Target, a YHS domain-containing (seleno)protein from unclassified Mesorhizobium: MLAAPGLARATDLINQSSDGIAIRGYDTVAYFTDAKAVKGSEEFSYTWLGATWHFASAKHRDLFASDPVKYAPQYGGYCSDAMVDGFTANANPEAWRIVEGKLYLNTSQAALLEWELNTAEEIERADFQWGVIKANLTH

Starting nanobody, numbered sequentially along its chain: EVQLVESGGGLVQAGGSLRLFCAASGFTVSKYLMAWLRQAPGKRREWVALIYRSGSTRYADSVKDRFTISRDNAKNTVSLQMNSLKPEDTAIYFCARGEKDNDVLWGQGTQVTVSS

All structures and binding outcomes here are predictions from a modelled interface, not measurements.

## Round 1: A35D, N102G

The binder's Ala35 rests against target Phe128, while Asn102 in CDR3 hydrogen-bonds to target Asp127 and touches Trp130. With both swaps, computed binding goes down sharply, and no reliable bound structure emerges. Burying a charge beside Phe128 and deleting the Asp127 partner could each be responsible. The starting design remains the parent.

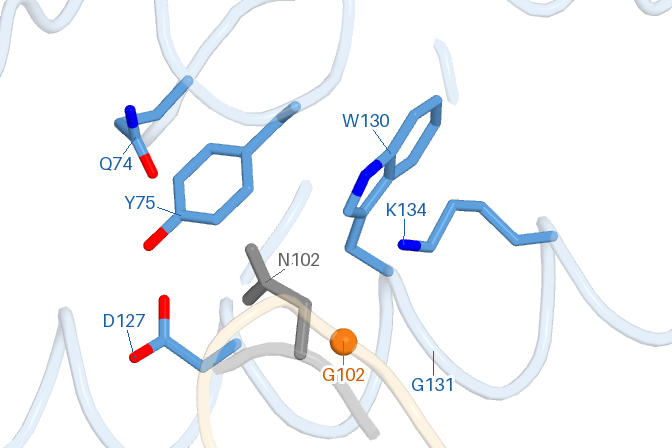
N102G near target Asp127 and Trp130, with the old side chain gray, the new residue orange and target residues blue. Each close-up shows one of several predicted models, with close polar atoms joined by dashes; the text follows the consensus of the predictions, so the two can differ.

## Round 2: L33K, L50A, G98M

In the parent, Leu33 contacts target Glu124 and Phe128, Leu50 meets Arg125, and Gly98 grazes Phe128. The variant is expected to be a much weaker binder and cannot be placed with confidence. Lysine may suit the aromatic surface poorly, and methionine may crowd it.

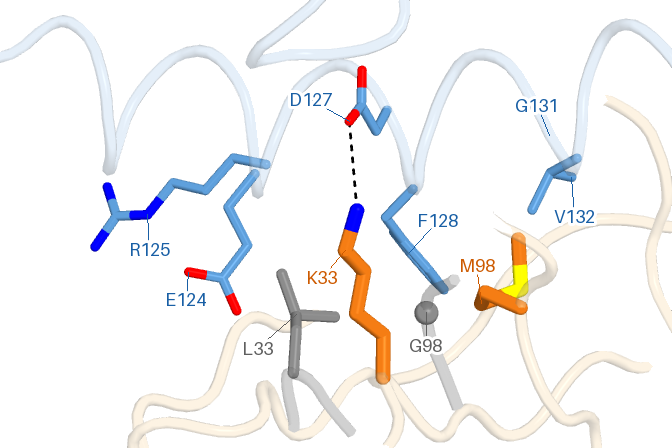
L33K and G98M beside target Glu124 and Phe128.

## Round 3: G98M, N102Y, V104K

These swaps all fall in CDR3, where Gly98 skims target Phe128, Asn102 bonds to Asp127, and Val104 covers Phe128 and Gly131. Together they are predicted to be severely damaging. The binding geometry is uncertain, but three larger side chains, one charged, may not fit against the target helix.

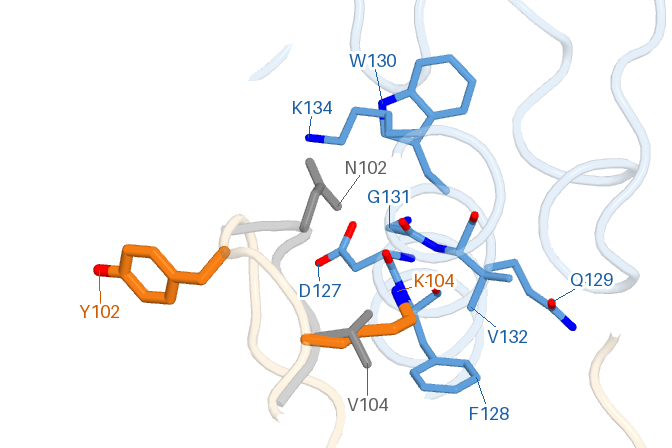
N102Y and V104K overlaid on the parent's pose, near target Asp127, Phe128 and Gly131.

## Round 4: R58Y, N102Q

Arg58 in CDR2 lies against target Arg125, bringing two positive charges together, and the binder's Asn102 engages Asp127 and Trp130. The modelled interface improves, and this variant becomes the parent.

Tyr58 keeps the Arg125 contact and hydrogen-bonds to target Asp85. Gln102 bonds to target Gln74, Asp127 and Trp130, touches Tyr75 and makes a backbone hydrogen bond with Lys134, although binder Leu33 loses its backbone bond to Glu124. Glutamine's longer reach and relief of charge repulsion are both plausible contributors.

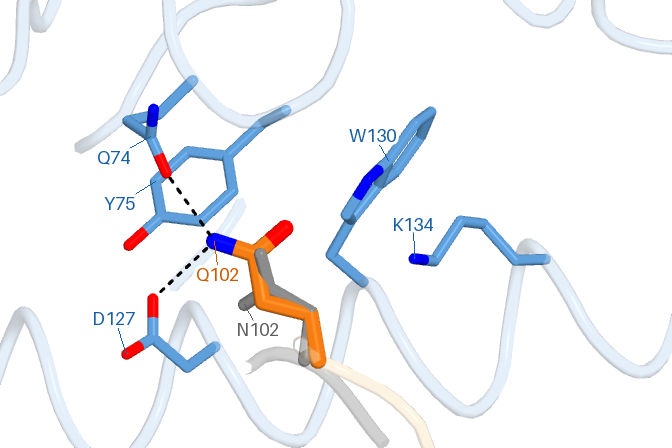
N102Q among target Gln74, Tyr75, Asp127, Trp130 and Lys134.

## Round 5: Y52G, G98L

The parent's Tyr52 lies across target Glu121, Glu124 and Arg125, hydrogen-bonding to the last, while Gly98 only brushes Phe128. Computed binding falls steeply, leaving no trustworthy pose. Glycine probably strips away useful CDR2 packing, and leucine may be too large for position 98.

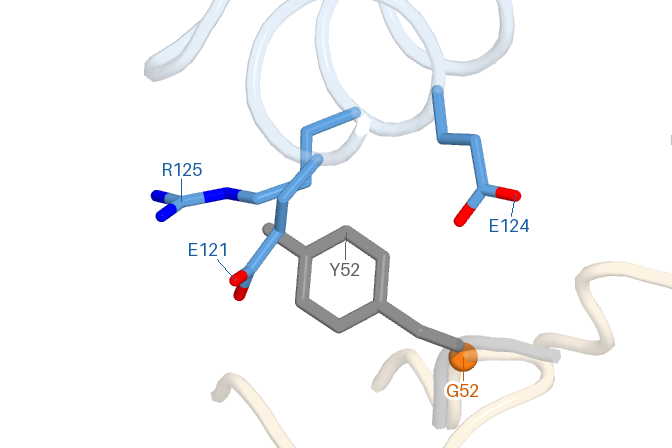
Y52G facing target Glu121, Glu124 and Arg125.

## Round 6: S56K, Q102W, D103E

On the binder, Ser56 hydrogen-bonds to target Glu121, Gln102 holds the polar network around Asp127, and Asp103 just reaches Lys134. This combination is expected to be a weaker binder and is dropped.

Lys56 gains a salt bridge to Glu121, but neighbouring Arg53 and Ser54 lose contacts. Trp102 touches target Gln74, Asp127 and Trp130 without any of glutamine's hydrogen bonds, suggesting that bulk does not replace polar pairing here.

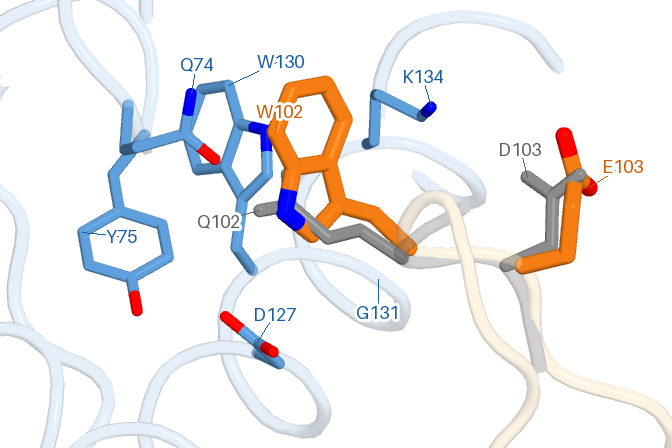
Q102W and D103E near target Gln74, Asp127, Trp130 and Lys134.

## Round 7: Y32G, L33I

In CDR1, Tyr32 has only glancing contact with target Glu124, whereas Leu33 sits on Glu124 and Phe128. The pair is predicted to be tolerated, with no clear gain, so the parent stays. Ile33 keeps both contacts, as befits a similar aliphatic side chain, while binder Ser56 loses its bond to Glu121.

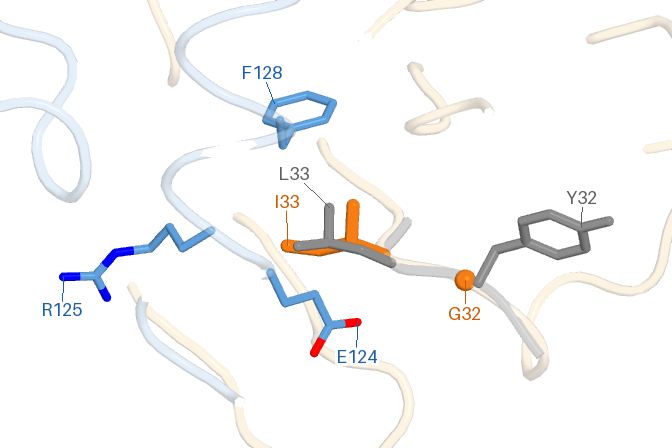
L33I and Y32G beside target Glu124, Arg125 and Phe128.

## Round 8: L33Y, Y52H

The binder's Leu33 and Tyr52 together cover target Glu121, Glu124, Arg125 and Phe128. After these swaps the modelled interface deteriorates badly, with no dependable placement. Tyrosine may be too bulky at 33, and histidine may offer too little nonpolar surface at 52.

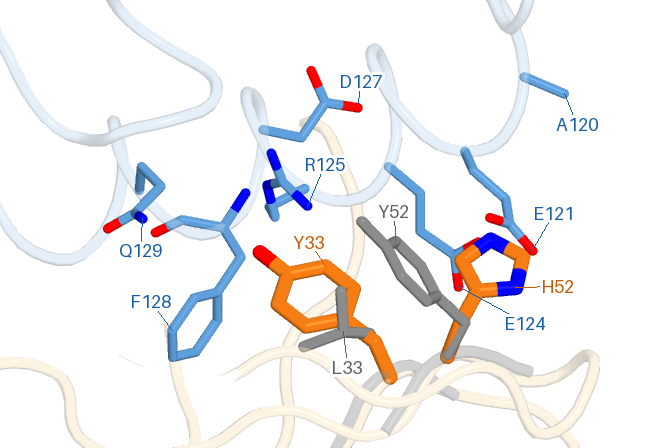
Y52H and L33Y superimposed on the parent's pose, with target Glu121, Glu124, Arg125 and Phe128.

## Round 9: L50K, D103E, V104Y

The parent's Leu50 touches target Arg125, Asp103 grazes Lys134, and Val104 nestles against Phe128, Gly131 and Val132. A much weaker binder is predicted, and its pose is unresolved. Lysine could repel Arg125, while tyrosine could overfill the space valine occupies.

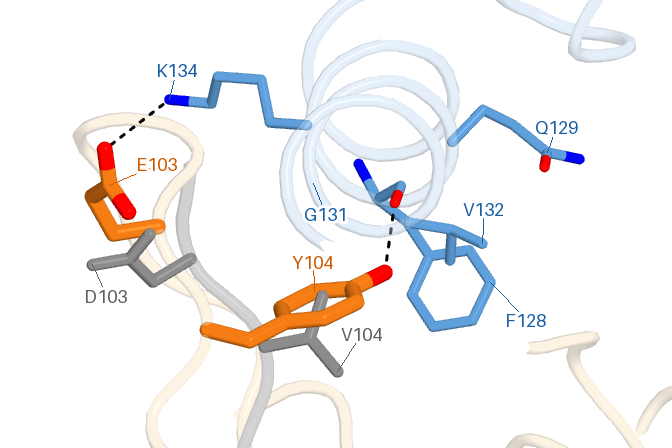
V104Y and D103E near target Phe128, Gly131, Val132 and Lys134.

## Round 10: S54L, S56G

Both of these CDR2 serines hydrogen-bond to target Glu121. Computed binding is essentially unchanged when they are replaced, and the parent is kept. Neither new residue makes a lasting target contact, and binder Arg53 loses its backbone bond to Glu124. The serine bonds seem to add little, perhaps because water can replace them.

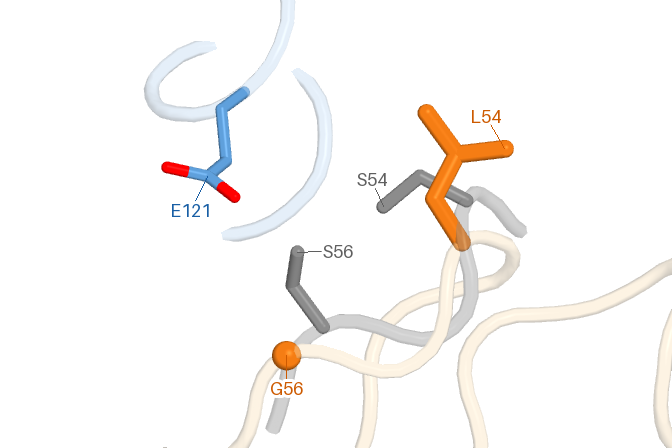
S54L and S56G with target Glu121.

## Round 11: Y52L, S56T, Y58R

Within CDR2, Tyr52 spans target Glu121, Glu124 and Arg125, Ser56 bonds to Glu121, and Tyr58 bonds to Asp85 and touches Arg125. The variant is expected to be a much stronger binder and takes over as parent.

Leu52 covers the same three residues, Thr56 makes no stable contact, and the restored Arg58 forms a salt bridge with Glu121 despite lying near Arg125. In the framework, Trp47 bonds to the backbone of target Asp85 and Trp106 reaches Val132. Some contacts disappear, including binder Leu50's with Arg125. Leucine may let CDR2 settle more favourably, but no swap is tested alone.

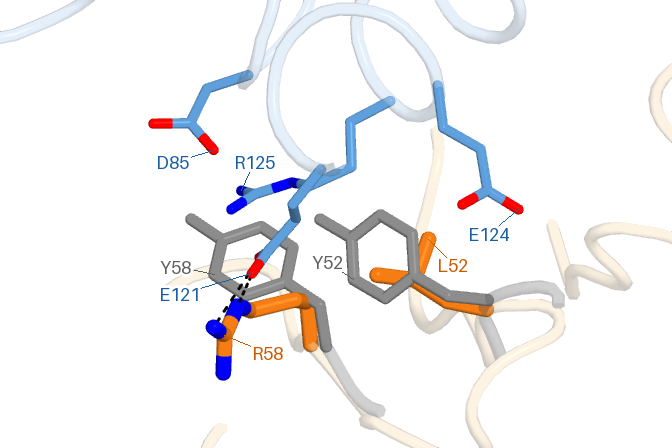
Y52L and Y58R with target Asp85, Glu121, Glu124 and Arg125.

## Round 12: A35M, R58Y, Q102V

The binder's Ala35 abuts target Phe128, Arg58 pairs with Glu121, and Gln102 bonds to Gln74 and Asp127. Changing all three is predicted to be highly damaging, and no convincing complex results. Methionine may crowd Phe128, and valine cannot make glutamine's side-chain hydrogen bonds. Tyr58 was acceptable earlier, though alongside Tyr52.

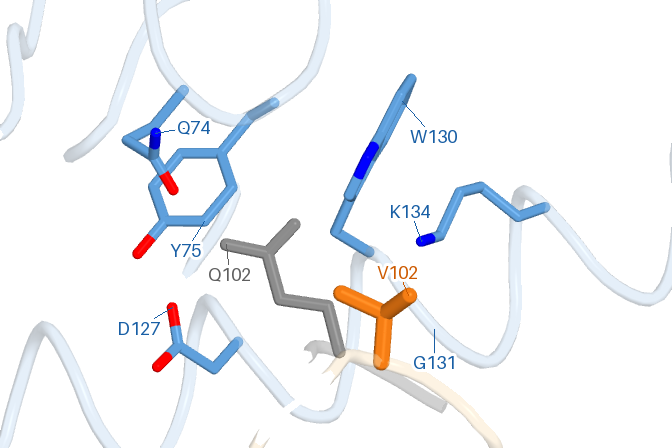
Q102V laid over the parent's pose, near target Gln74, Tyr75 and Asp127.

## Round 13: L33E, R53H, A96I

Leu33 and Ala96 of the parent both contact target Phe128, and Arg53 forms a salt bridge with Glu124, which Leu33 also touches. Computed binding drops a long way, without a reliable structure to inspect. Possible causes are an acid placed beside Glu124, a lost salt bridge and crowding at Phe128.

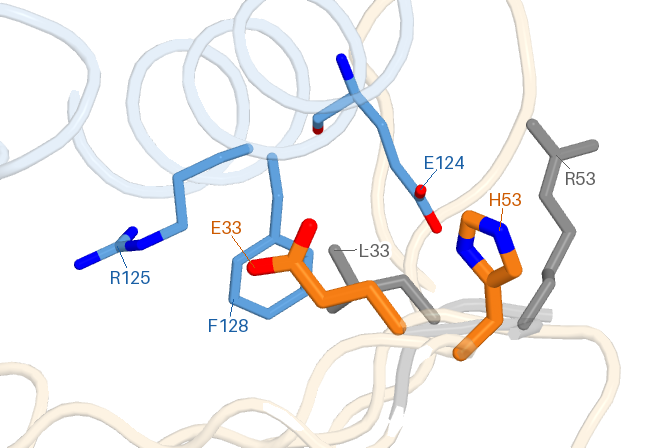
L33E and R53H beside target Glu124, Arg125 and Phe128.

## Round 14: L52N, G98V

Binder Leu52 lies over target Glu121, Glu124 and Arg125, and Gly98 sits at the edge of Phe128. The modelled interface deteriorates greatly.

Asn52 trades that packing for a hydrogen bond to Glu124, and Val98 merely brushes target Asp127. Binder Trp47 and Asp101 find new contacts, but Arg58 loses its salt bridge and Arg53 its backbone bond. Lost nonpolar coverage and added bulk at 98 may both shift the binder.

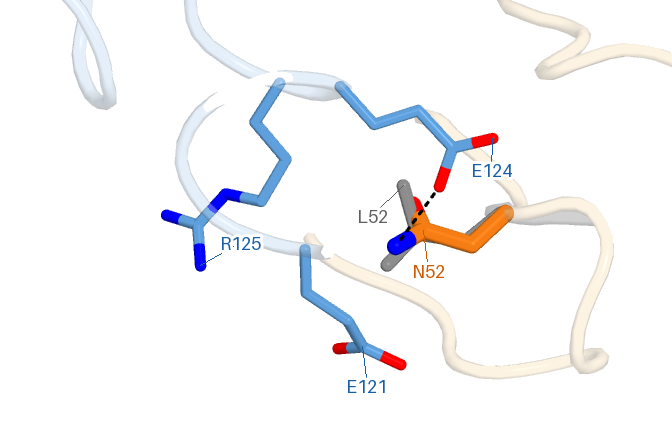
L52N facing target Glu121, Glu124 and Arg125.

## Round 15: E99D, D103N

Neither Glu99 nor Asp103 in CDR3 has a persistent contact with the target. The swaps are predicted to be advantageous, and both pass into the parent.

Asp99 only skims target Asp127, Asn103 stays unengaged, and binder Arg45 and Gln102 lose contacts with Asn136 and Trp130, respectively. The contacts do not explain the gain.

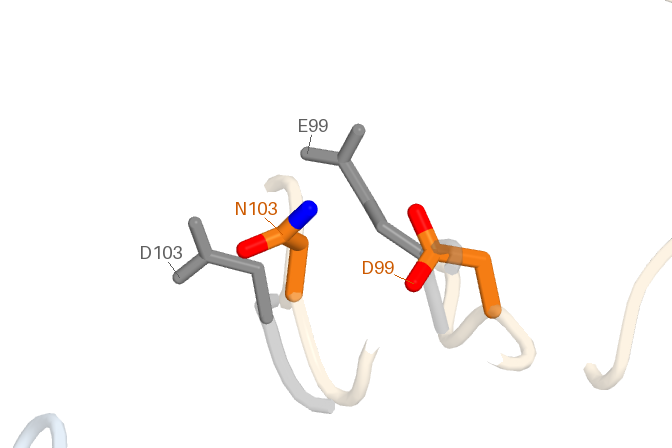
E99D and D103N, with no target residue near enough to draw.

## Round 16: L52H, K100D

The parent's Leu52 covers target Glu121, Glu124 and Arg125, while its Lys100 lightly touches target Lys102 and Asp127. Computed binding goes down, so neither swap is kept.

His52 retains Glu121 and Glu124, bonding to the latter, but loses Arg125, and Asp100 makes no steady contact. Binder Leu33 and Arg53 stop packing against Glu124, though a few contacts appear elsewhere. As with asparagine, a hydrogen bond from position 52 seems a poor exchange for broad packing.

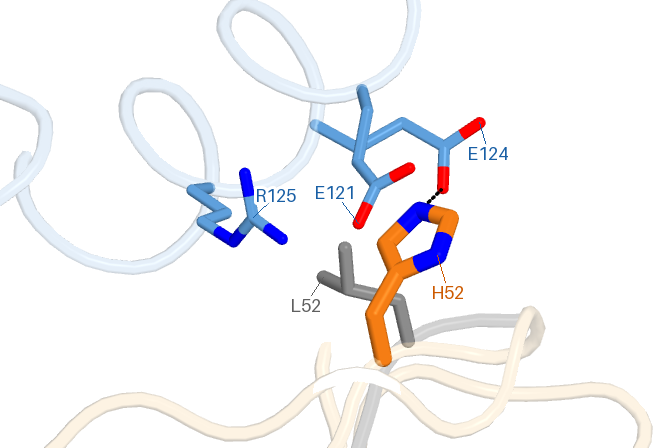
L52H against target Glu121, Glu124 and Arg125.

## What the target wants

The best design comes from round 15 and is expected to be a much stronger binder than the start, with a confidently modelled interface. It carries Y52L, S56T, E99D, N102Q and D103N, with position 58 back to arginine.

Final sequence: EVQLVESGGGLVQAGGSLRLFCAASGFTVSKYLMAWLRQAPGKRREWVALILRSGTTRYADSVKDRFTISRDNAKNTVSLQMNSLKPEDTAIYFCARGDKDQNVLWGQGTQVTVSS

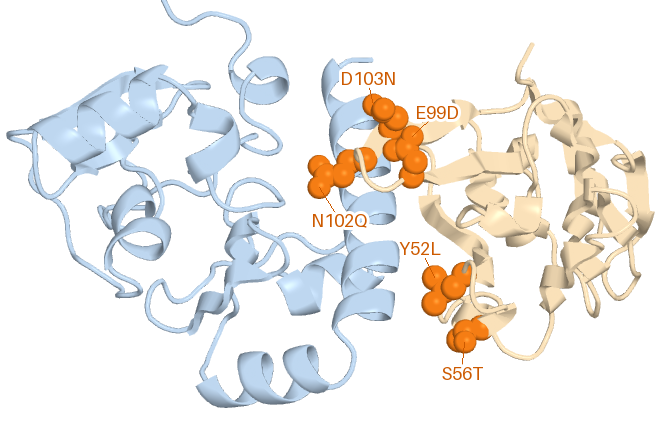
The final complex, with the target pale blue, the binder pale orange and side chains that differ from the start as orange spheres.

The predictions favour a close-fitting nonpolar surface around target Phe128 and Val132: leucine or isoleucine at binder position 33, small residues at 35, 96 and 98, and Val104, supported by Leu37 and Trp106. Over target Glu121, Glu124 and Arg125 they favour broad packing from binder Leu52, with Arg53 pairing with Glu124. At binder position 102 they favour glutamine, whose amide reaches target Gln74 and Asp127. Binder positions 32, 54 and 56 appear more forgiving.

The predictions argue against charge or extra bulk around Phe128, against glycine, asparagine or histidine at 52, and against losing the amide at 102. Because every round combines swaps, these preferences for single positions remain inferences.